The target is the bacterial flagellar protein FliS: MQNYTTLNNRRPNMNPYLVKDILEATQQQLVIKLYDLAIVSCKKHELRKTNNAIQALIDALNFEEENASQIATGLFKLYKYCQDQMRNSNYPIVVRILSELRESWVSVFNNN

The starting binder is a nanobody of 112 residues: EVQLVESGGGLVQAGGSLRLSCVASGISSGLAFMAWYRQPPGNERDWVATILVLSPTYADSVKGRFTVSRDNAKNTLYLQMNSLEPEDTATYYCWDELRRIWGQGTLVTVSS

Here is the predicted structure of the unmutated complex.
């Protein structure tokens, strides 16, 4: 059985600092884009677009690496709650939750 | 620099109540992922409660007695502790899940 792909994805001849910055920025930008997609589509009352974007956020959760299963579990429950609220046409609460989460992530990415 | 400062600890008799505060400085928003931990004397730091936006979760040992909440206007996290027991004696820390920073801690002593 192969070890996890992270070991196989290293580029030994590249500057480690530059590669890390590029990969981190791409990952961070993707997360923010998913929040923006969900928020914009929620404001337009687009159930399927919103819930698909939220589902992508759910699918990105890492329950194994964090060991802080409370965080990943909490995010999972909150995202599922948002999907349920979309099904009940409760759009303002979904916008509020996703916007708070987005601002928290942006604050972390910019201060780190 | 983001800093977390806890307050509200002290000496209280068993059965009493205390309200802890954790004030964040150096940011205007982004406290969507906050937690309380506690470290009993001579022991490891234990999880107490997490609040994710509007969704709190609690360790079994404190359910029904402790309530975590937030005041976004004050950038403050609260822990309301009721029905305190001697086993609740610990230094209480607030924790920013995303930024991975601890507060300084506030000591709670529950006497029998």
């Amino acid at each position: 059985m192969q070890n996890y792909t992270t070991l196989n994805n290293r580029r030994p001849n590249m500057n480690p600092y530059l590669v890390k910055d590029i990969l981190e920025a791409t990952q961070q930008q993707l997360v923010i884009k998913l929040y923006d997609l969900a928020i914009v589509s929620c404001k337009k009352h687009e159930l399927r677009k919103t819930n698909n974007a939220i589902q992508a956020l759910i699918d990105a959760l890492n329950f194994e690496e964090e060991n802080a299963s409370q965080i990943a579990t909490g995010l999972f429950k909150l995202y599922k709650y948002c999907q349920d609220q979309m099904r009940n046409s409760n759009y303002p609460i979904v916008v509020r939750i996703l916007s708070e989460l987005r601002e928290s992530w942006v604050s972390v990415f910019n201060n780190n | 620099e983001v800093q977390l400062v806890e307050s509200g600890g002290g000496l209280v008799q068993a059965g009493g109540s205390l309200r802890l505060s954790c004030v964040a400085s150096g940011i205007s928003s982004g406290l969507a992922f906050m937690a309380w931990y506690r470290q009993p004397p001579g022991n490891e730091r234990d999880w107490v409660a997490t609040i994710l936006v509007l969704s709190p979760t609690y360790a079994d040992s404190v359910k029904g007695r402790f309530t975590v909440s937030r005041d976004n206007a004050k950038n403050t996290l609260y822990l309301q502790m009721n029905s305190l027991e001697p086993e609740d004696t610990a230094t209480y820390y607030c924790w920013d899940e995303l930024r991975r920073i601890w507060g300084q801690g506030t000591l709670v002593t529950v006497s029998s």

The site is a helical surface of FliS. At the start, the binder's CDR2 lies against target G74, L78, I97, E100 and L101, while CDR3 reaches I71, W105, S107 and V108. CDR1 also touches target I71 and makes backbone hydrogen bonds to S104, and framework R70 forms a salt bridge with target E100.

The structures and binding outcomes described here all come from computation rather than experiment. Residues are numbered sequentially along each chain, not by an antibody scheme. Each trial edits the reference, meaning the best binder so far, and is compared with it.

## Trial 1: R99->L

Binder R99, in CDR3, hydrogen-bonds to target S107 and rests against V108. Scoring of R99->L places its predicted binding below the reference, so the edit is dropped. The variant has no reliable pose. Leucine's side chain cannot hydrogen-bond, so losing the link to S107 is a likely cost.

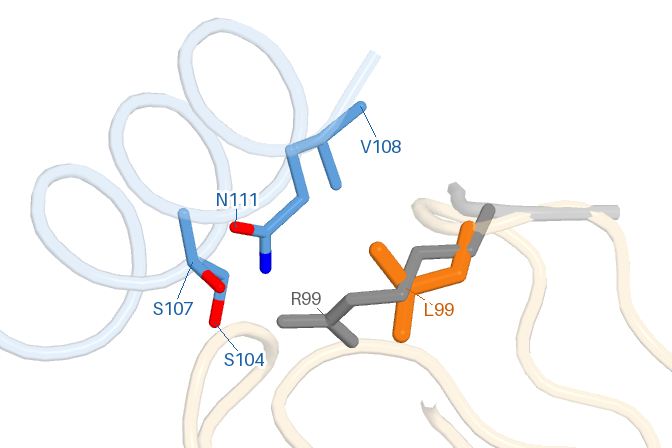
R99->L is laid onto the earlier pose, with the old side chain gray, the new one orange, and target S104, S107, V108 and N111 blue. Dashes in these pictures mark polar contacts in a single prediction; the text counts only contacts that most of the models share.

## Trial 2: L52->P

In CDR2, binder L52 sits against target G74 and L78. Checked in silico, L52->P looks like a downgrade, and leucine stays. The model cannot place this variant with confidence. Proline has less reach and restricts the backbone, either of which could spoil the fit against the helix.

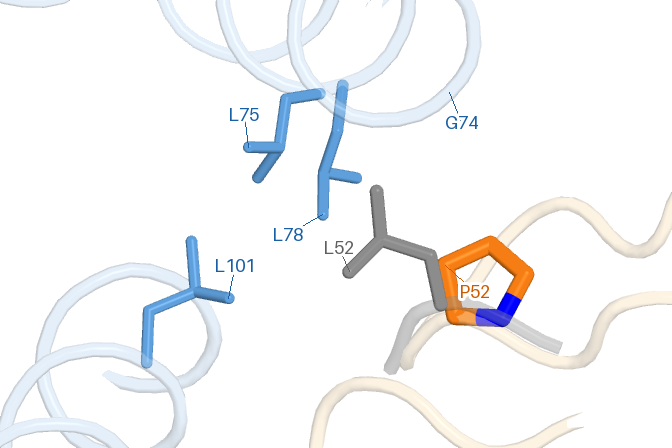
L52->P is laid onto the earlier pose beside target G74, L75, L78 and L101.

## Trial 3: R99->W

This edit puts a large aromatic ring in place of the CDR3 arginine that contacts target S107 and V108. The computed verdict on R99->W is detrimental, and the reference stands. No dependable pose emerges. Tryptophan can donate a hydrogen bond, but its rigid ring may be unable to reach S107 as flexible arginine does.

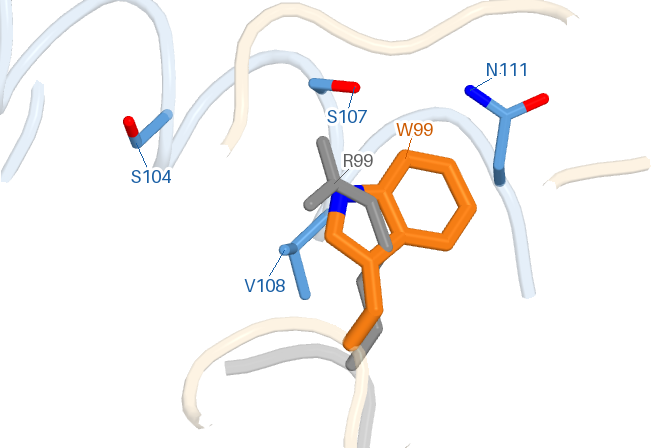
R99->W is shown with target S104, S107, V108 and N111.

## Trial 4: L98->D

Binder L98, in CDR3, nestles against target W105 and V108. With L98->D in place, the binder is predicted to bind worse, so leucine remains. The new contacts are uncertain, but a carboxylate on this nonpolar patch would probably shed water with no partner to compensate.

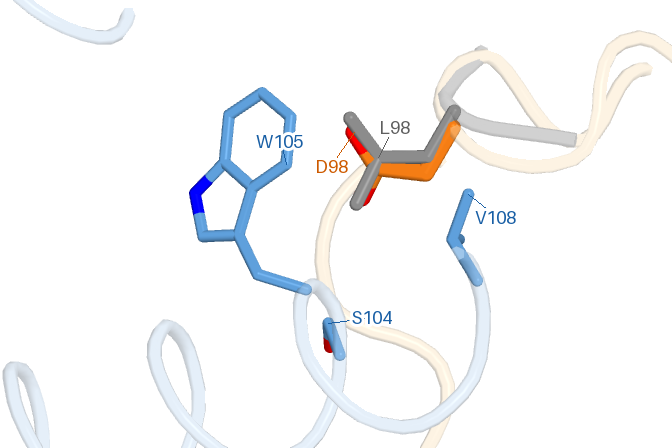
L98->D is laid onto the earlier pose near target S104, W105 and V108.

## Trial 5: G30->N

Binder G30, in CDR1, has a backbone hydrogen bond with target S104. The prediction for G30->N falls below the reference, and the edit is set aside. Without a trustworthy pose, the cause is unclear. Asparagine may disturb the way the loop meets S104 in this particular design.

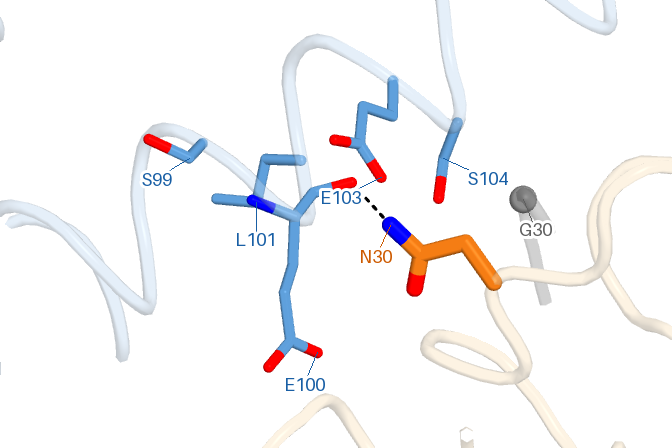
G30->N is shown with target E100, L101, E103 and S104.

## Trial 6: S55->I

Binder S55, in CDR2, makes no lasting contact with the target. In silico, S55->I looks like an upgrade, and it becomes the reference. I55 lies against target L78 and Y81, while binder G30 and A32 lose their backbone hydrogen bonds to target S104. Covering more of the hydrophobic patch apparently outweighs those losses.

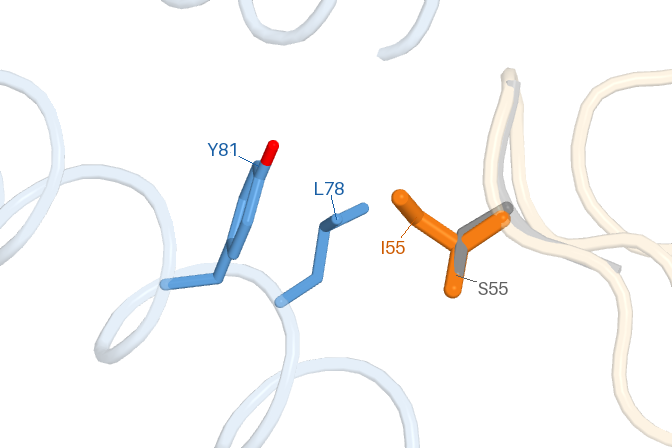
S55->I is shown with target L78 and Y81, with the old binder laid onto the new pose.

## Trial 7: R99->L

In the reference carrying I55, binder R99 still bonds to target S107 and touches V108. Modelled on this background, R99->L is detrimental, and arginine stays. The pose shifts, and L99 meets target N111 in place of either former partner. That contact seems a poor substitute for the hydrogen bond and packing that arginine supplies together.

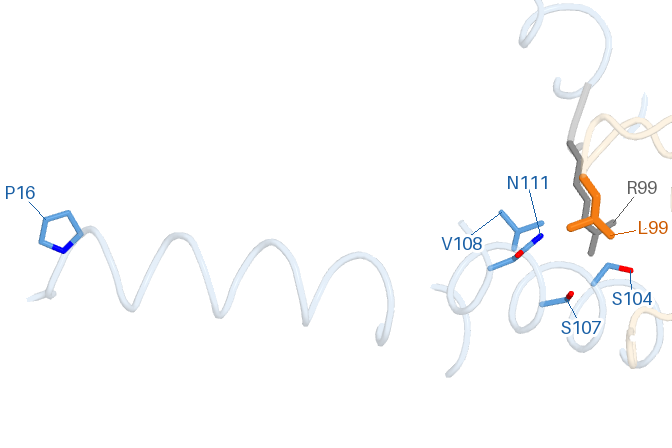
R99->L is shown with target P16, S104, S107, V108 and N111.

## Trial 8: R100->K

Binder R100, in CDR3, leans on target M14 and N67. With R100->K in place, predicted binding is about the same, and the reference is unchanged. K100 hydrogen-bonds to the backbone of target N67 in a shifted pose. Both side chains are long and positive, and they may simply offer contacts of similar worth.

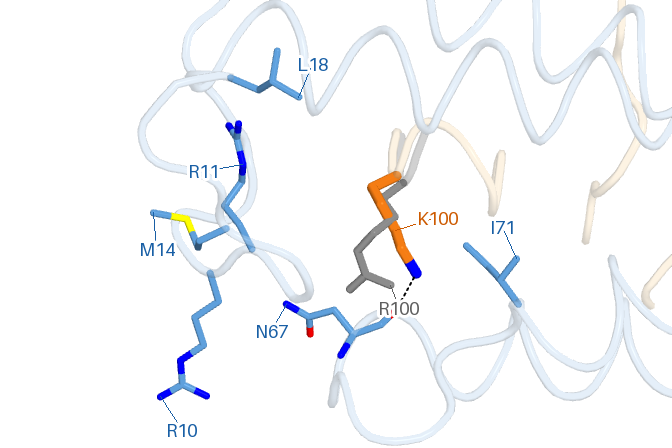
R100->K is shown with target R10, R11, M14, L18, N67 and I71.

## Trial 9: V53->F

Binder V53, in CDR2, is tucked among target L78, I97, E100 and L101. Scoring of V53->F puts its predicted binding far below the reference, so valine is kept. The variant finds no convincing pose. Valine probably fills the available space already, leaving no room for a phenyl ring even though its chemistry suits the mostly nonpolar surroundings.

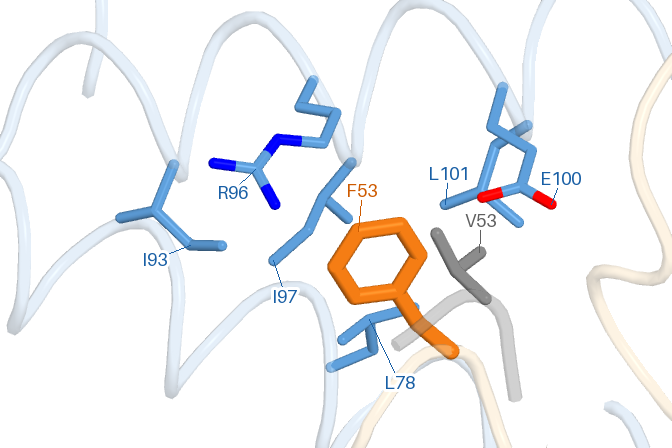
V53->F is shown among target L78, I93, R96, I97, E100 and L101.

## Trial 10: L52->I

This edit swaps binder L52, which touches target G74 and L78, for an isomer that branches closer to the backbone. Checked computationally, L52->I looks like an improvement and is carried forward. The pose shifts, and I52 contacts target I71, G74 and L75. Binder A32 also gains packing against target E100, and binder F33 against target S104 and W105. The benefit may therefore come from reseating CDR1 as much as from the new side chain itself.

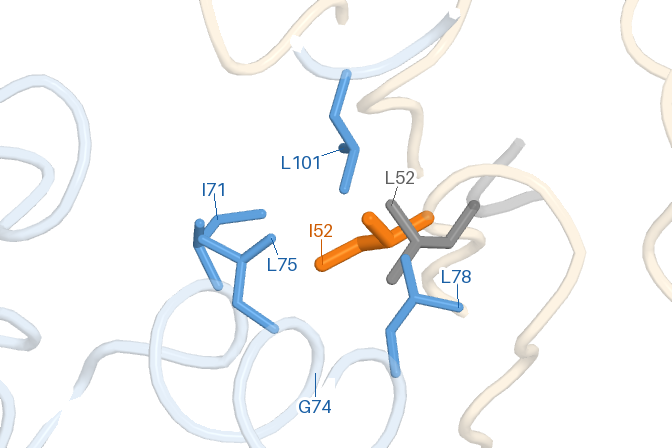
L52->I is shown with target I71, G74, L75, L78 and L101.

## Trial 11: E97->K

Binder E97, in CDR3, rests on target I71, and this edit reverses its charge. The computed verdict on E97->K is unfavorable, so it is dropped. K97 only grazes target Q70 and I71. The pose moves, parting binder A32, F33 and W47 from target E100, W105 and Q70, respectively. Lysine seems to sit poorly beside I71, with effects that spread across the interface.

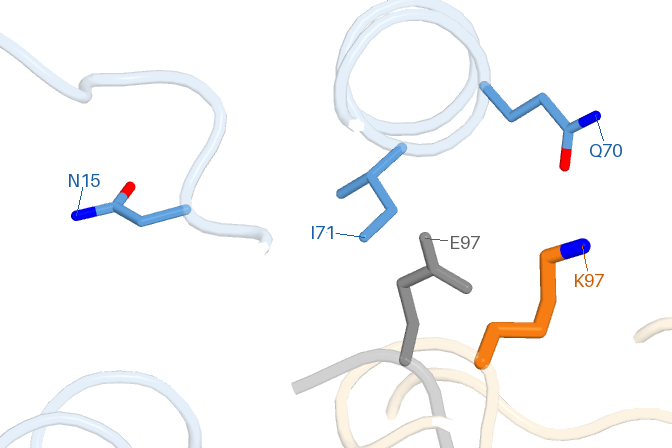
E97->K is shown with target N15, Q70 and I71.

## Trial 12: L54->P

Binder L54, in CDR2, covers target L78, Y81 and I97. With L54->P in place, the binder is expected to bind far worse, and the reference holds. No pose can be assigned with confidence. Proline probably gives up much of leucine's packing, and it could also distort the loop that positions binder V53 and I55.

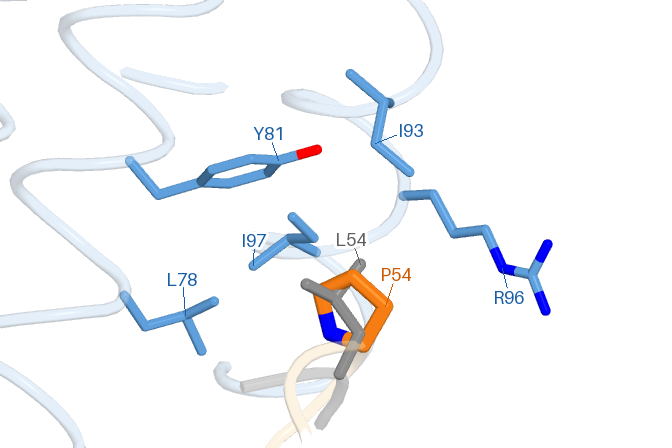
L54->P is shown with target L78, Y81, I93, R96 and I97.

## Trial 13: T57->M

Binder T57, in CDR2, only brushes target K77. The prediction for T57->M comes out above the reference, and the edit is adopted. M57 lies against target Q70 and G74, while binder R100 loses a contact with target P12. Glycine leaves the helix surface open at G74, and a long, flexible methionine can plausibly cover a spot that threonine cannot reach.

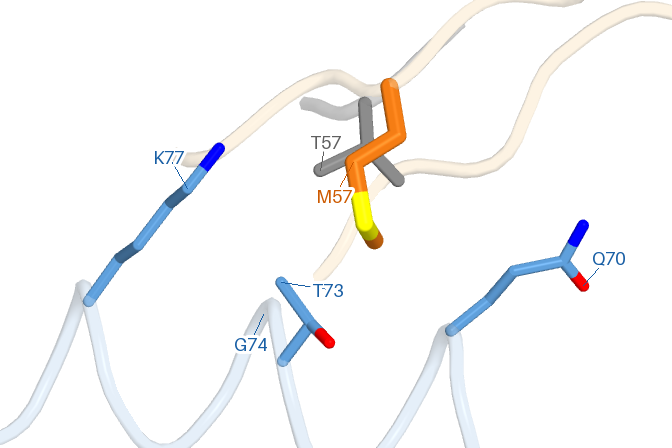
T57->M is shown with target Q70, T73, G74 and K77.

## Trial 14: L31->Q

Binder L31, in CDR1, makes only glancing contact with target E100. In silico, L31->Q looks like a wash, and it is not kept. In a shifted pose, binder G30, Q31 and A32 all gain backbone hydrogen bonds to target S104, but A32 comes away from target E100. The changes may cancel, since an interface hydrogen bond often just replaces one to water.

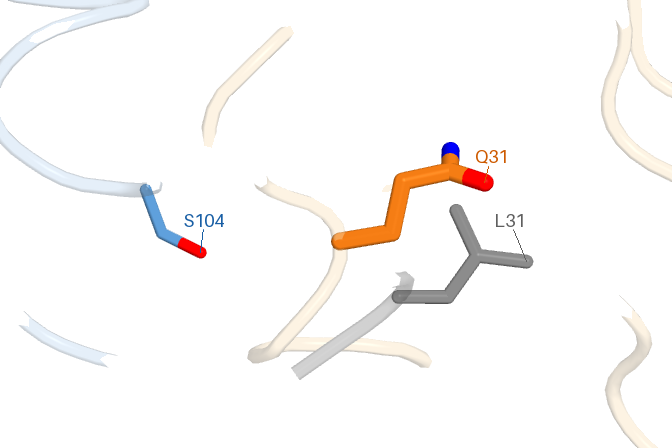
L31->Q is shown with target S104.

## Trial 15: E97->M

Here binder E97, still against target I71, gives way to an uncharged side chain of similar length. The modelled effect of E97->M is beneficial, and the variant becomes the reference. M97 touches the same I71, so the gain involves no new partner. Methionine is probably the better chemical match, covering a nonpolar residue without the cost of partly burying a charge.

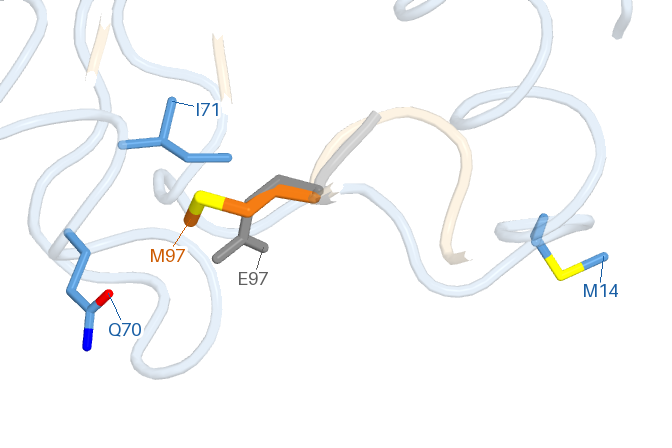
E97->M is shown with target M14, Q70 and I71.

## Trial 16: G30->Y

In the current reference, binder G30 has no stable contact with the target. With G30->Y in place, expected binding is about the same, so glycine stays. Y30 lies against target E100 and E103, while binder S29 loses a hydrogen bond to target S107. There appears to be room for a large side chain here, but its packing may only offset the lost bond.

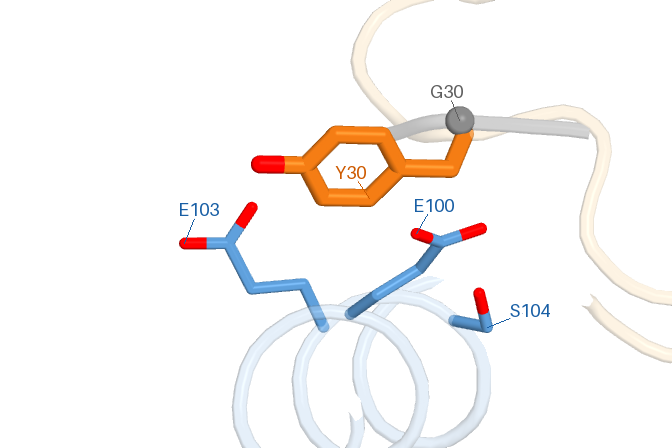
G30->Y is shown with target E100, E103 and S104.

## Trial 17: L54->I

Binder L54 contacts target L78, Y81 and I97, and this edit changes its shape while keeping its size. Scoring of L54->I places its predicted binding above the reference, and it is carried forward. I54 keeps target L78 and Y81 but no longer reaches I97, so the contacts alone do not explain the gain. Branching nearer the backbone might steady the loop or give a closer fit.

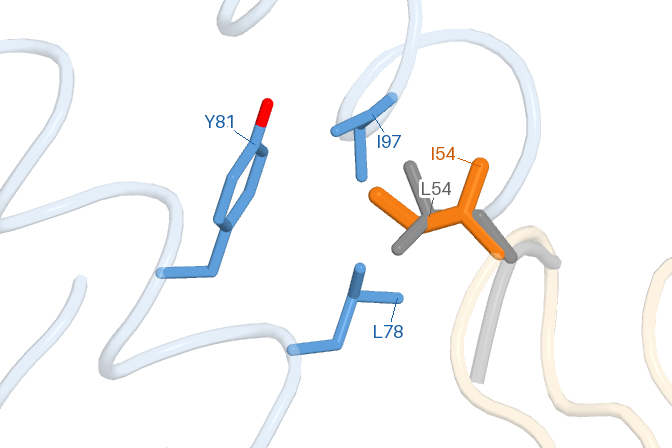
L54->I is shown with target L78, Y81 and I97.

## Trial 18: R100->K

Binder R100 now has no persistent partner on the target. Checked in silico, R100->K looks neutral, and arginine remains. K100 finds no steady contact either, which probably explains why exchanging one positive side chain for another matters so little.

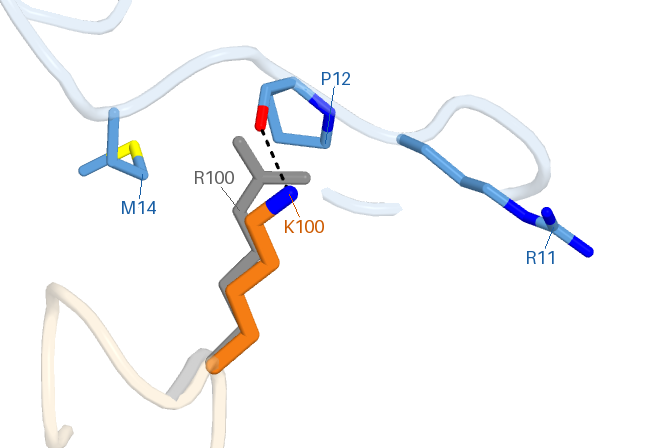
R100->K is shown near target R11, P12 and M14, with the old binder laid onto the new pose.

## The resulting design

The best design carries S55->I, L52->I, T57->M, E97->M and L54->I. It is predicted to bind far better than the starting nanobody, and its interface is modelled with confidence.

Its sequence is: EVQLVESGGGLVQAGGSLRLSCVASGISSGLAFMAWYRQPPGNERDWVATIIVIIPMYADSVKGRFTVSRDNAKNTLYLQMNSLEPEDTATYYCWDMLRRIWGQGTLVTVSS

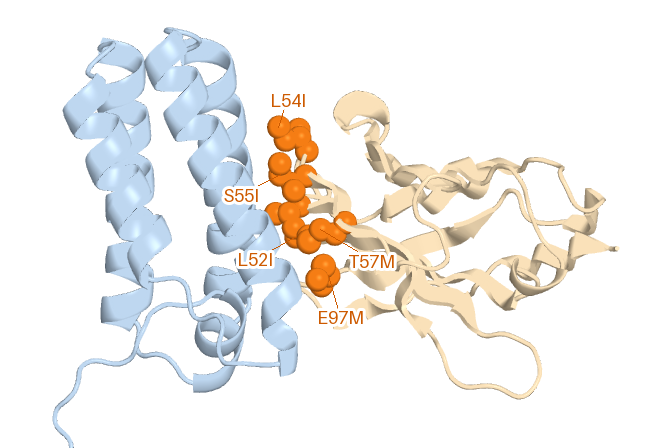
The whole final complex is shown with the target pale blue, the binder pale orange, and the side chains that differ from the start as orange spheres.

## What FliS wants from a binder

The predictions favor nonpolar side chains of the right shape along the target helix from Q70 to Y81. CDR2 supplies most of them. Binder I52 covers target G74 and L75, binder I54 covers L78 and Y81, and binder I55 covers K77 and L78, while the smaller V53 fits against target L78 and L101. Flexible methionines suit binder position 57, over target T73 and G74, and position 97, against target I71.

Unchanged residues complete the modelled interface. The aromatic binder F33 spans target I71, L75, L101, S104 and W105, and binder L98 provides a hydrophobic partner for W105 and V108. Among the polar contacts, binder R99 bonds to target S107, binder R70 pairs with target E100, and binder W47 and T50 bond to target Q70. Of these binder residues, only L98 and R99 are tested by edits, and both are favored over the replacements tried.

The predictions argue against proline at binder positions 52 and 54, a bulky ring at 53, charge at 97, aspartate at 98, and leucine or tryptophan at 99. The edits tried at 30, 31 and 100 bring no computed gain, even when they add hydrogen bonds. The favored binder keeps its arginine link to target S107 and covers the surface around target I71, G74, L78 and Y81 with closely fitting hydrophobic side chains.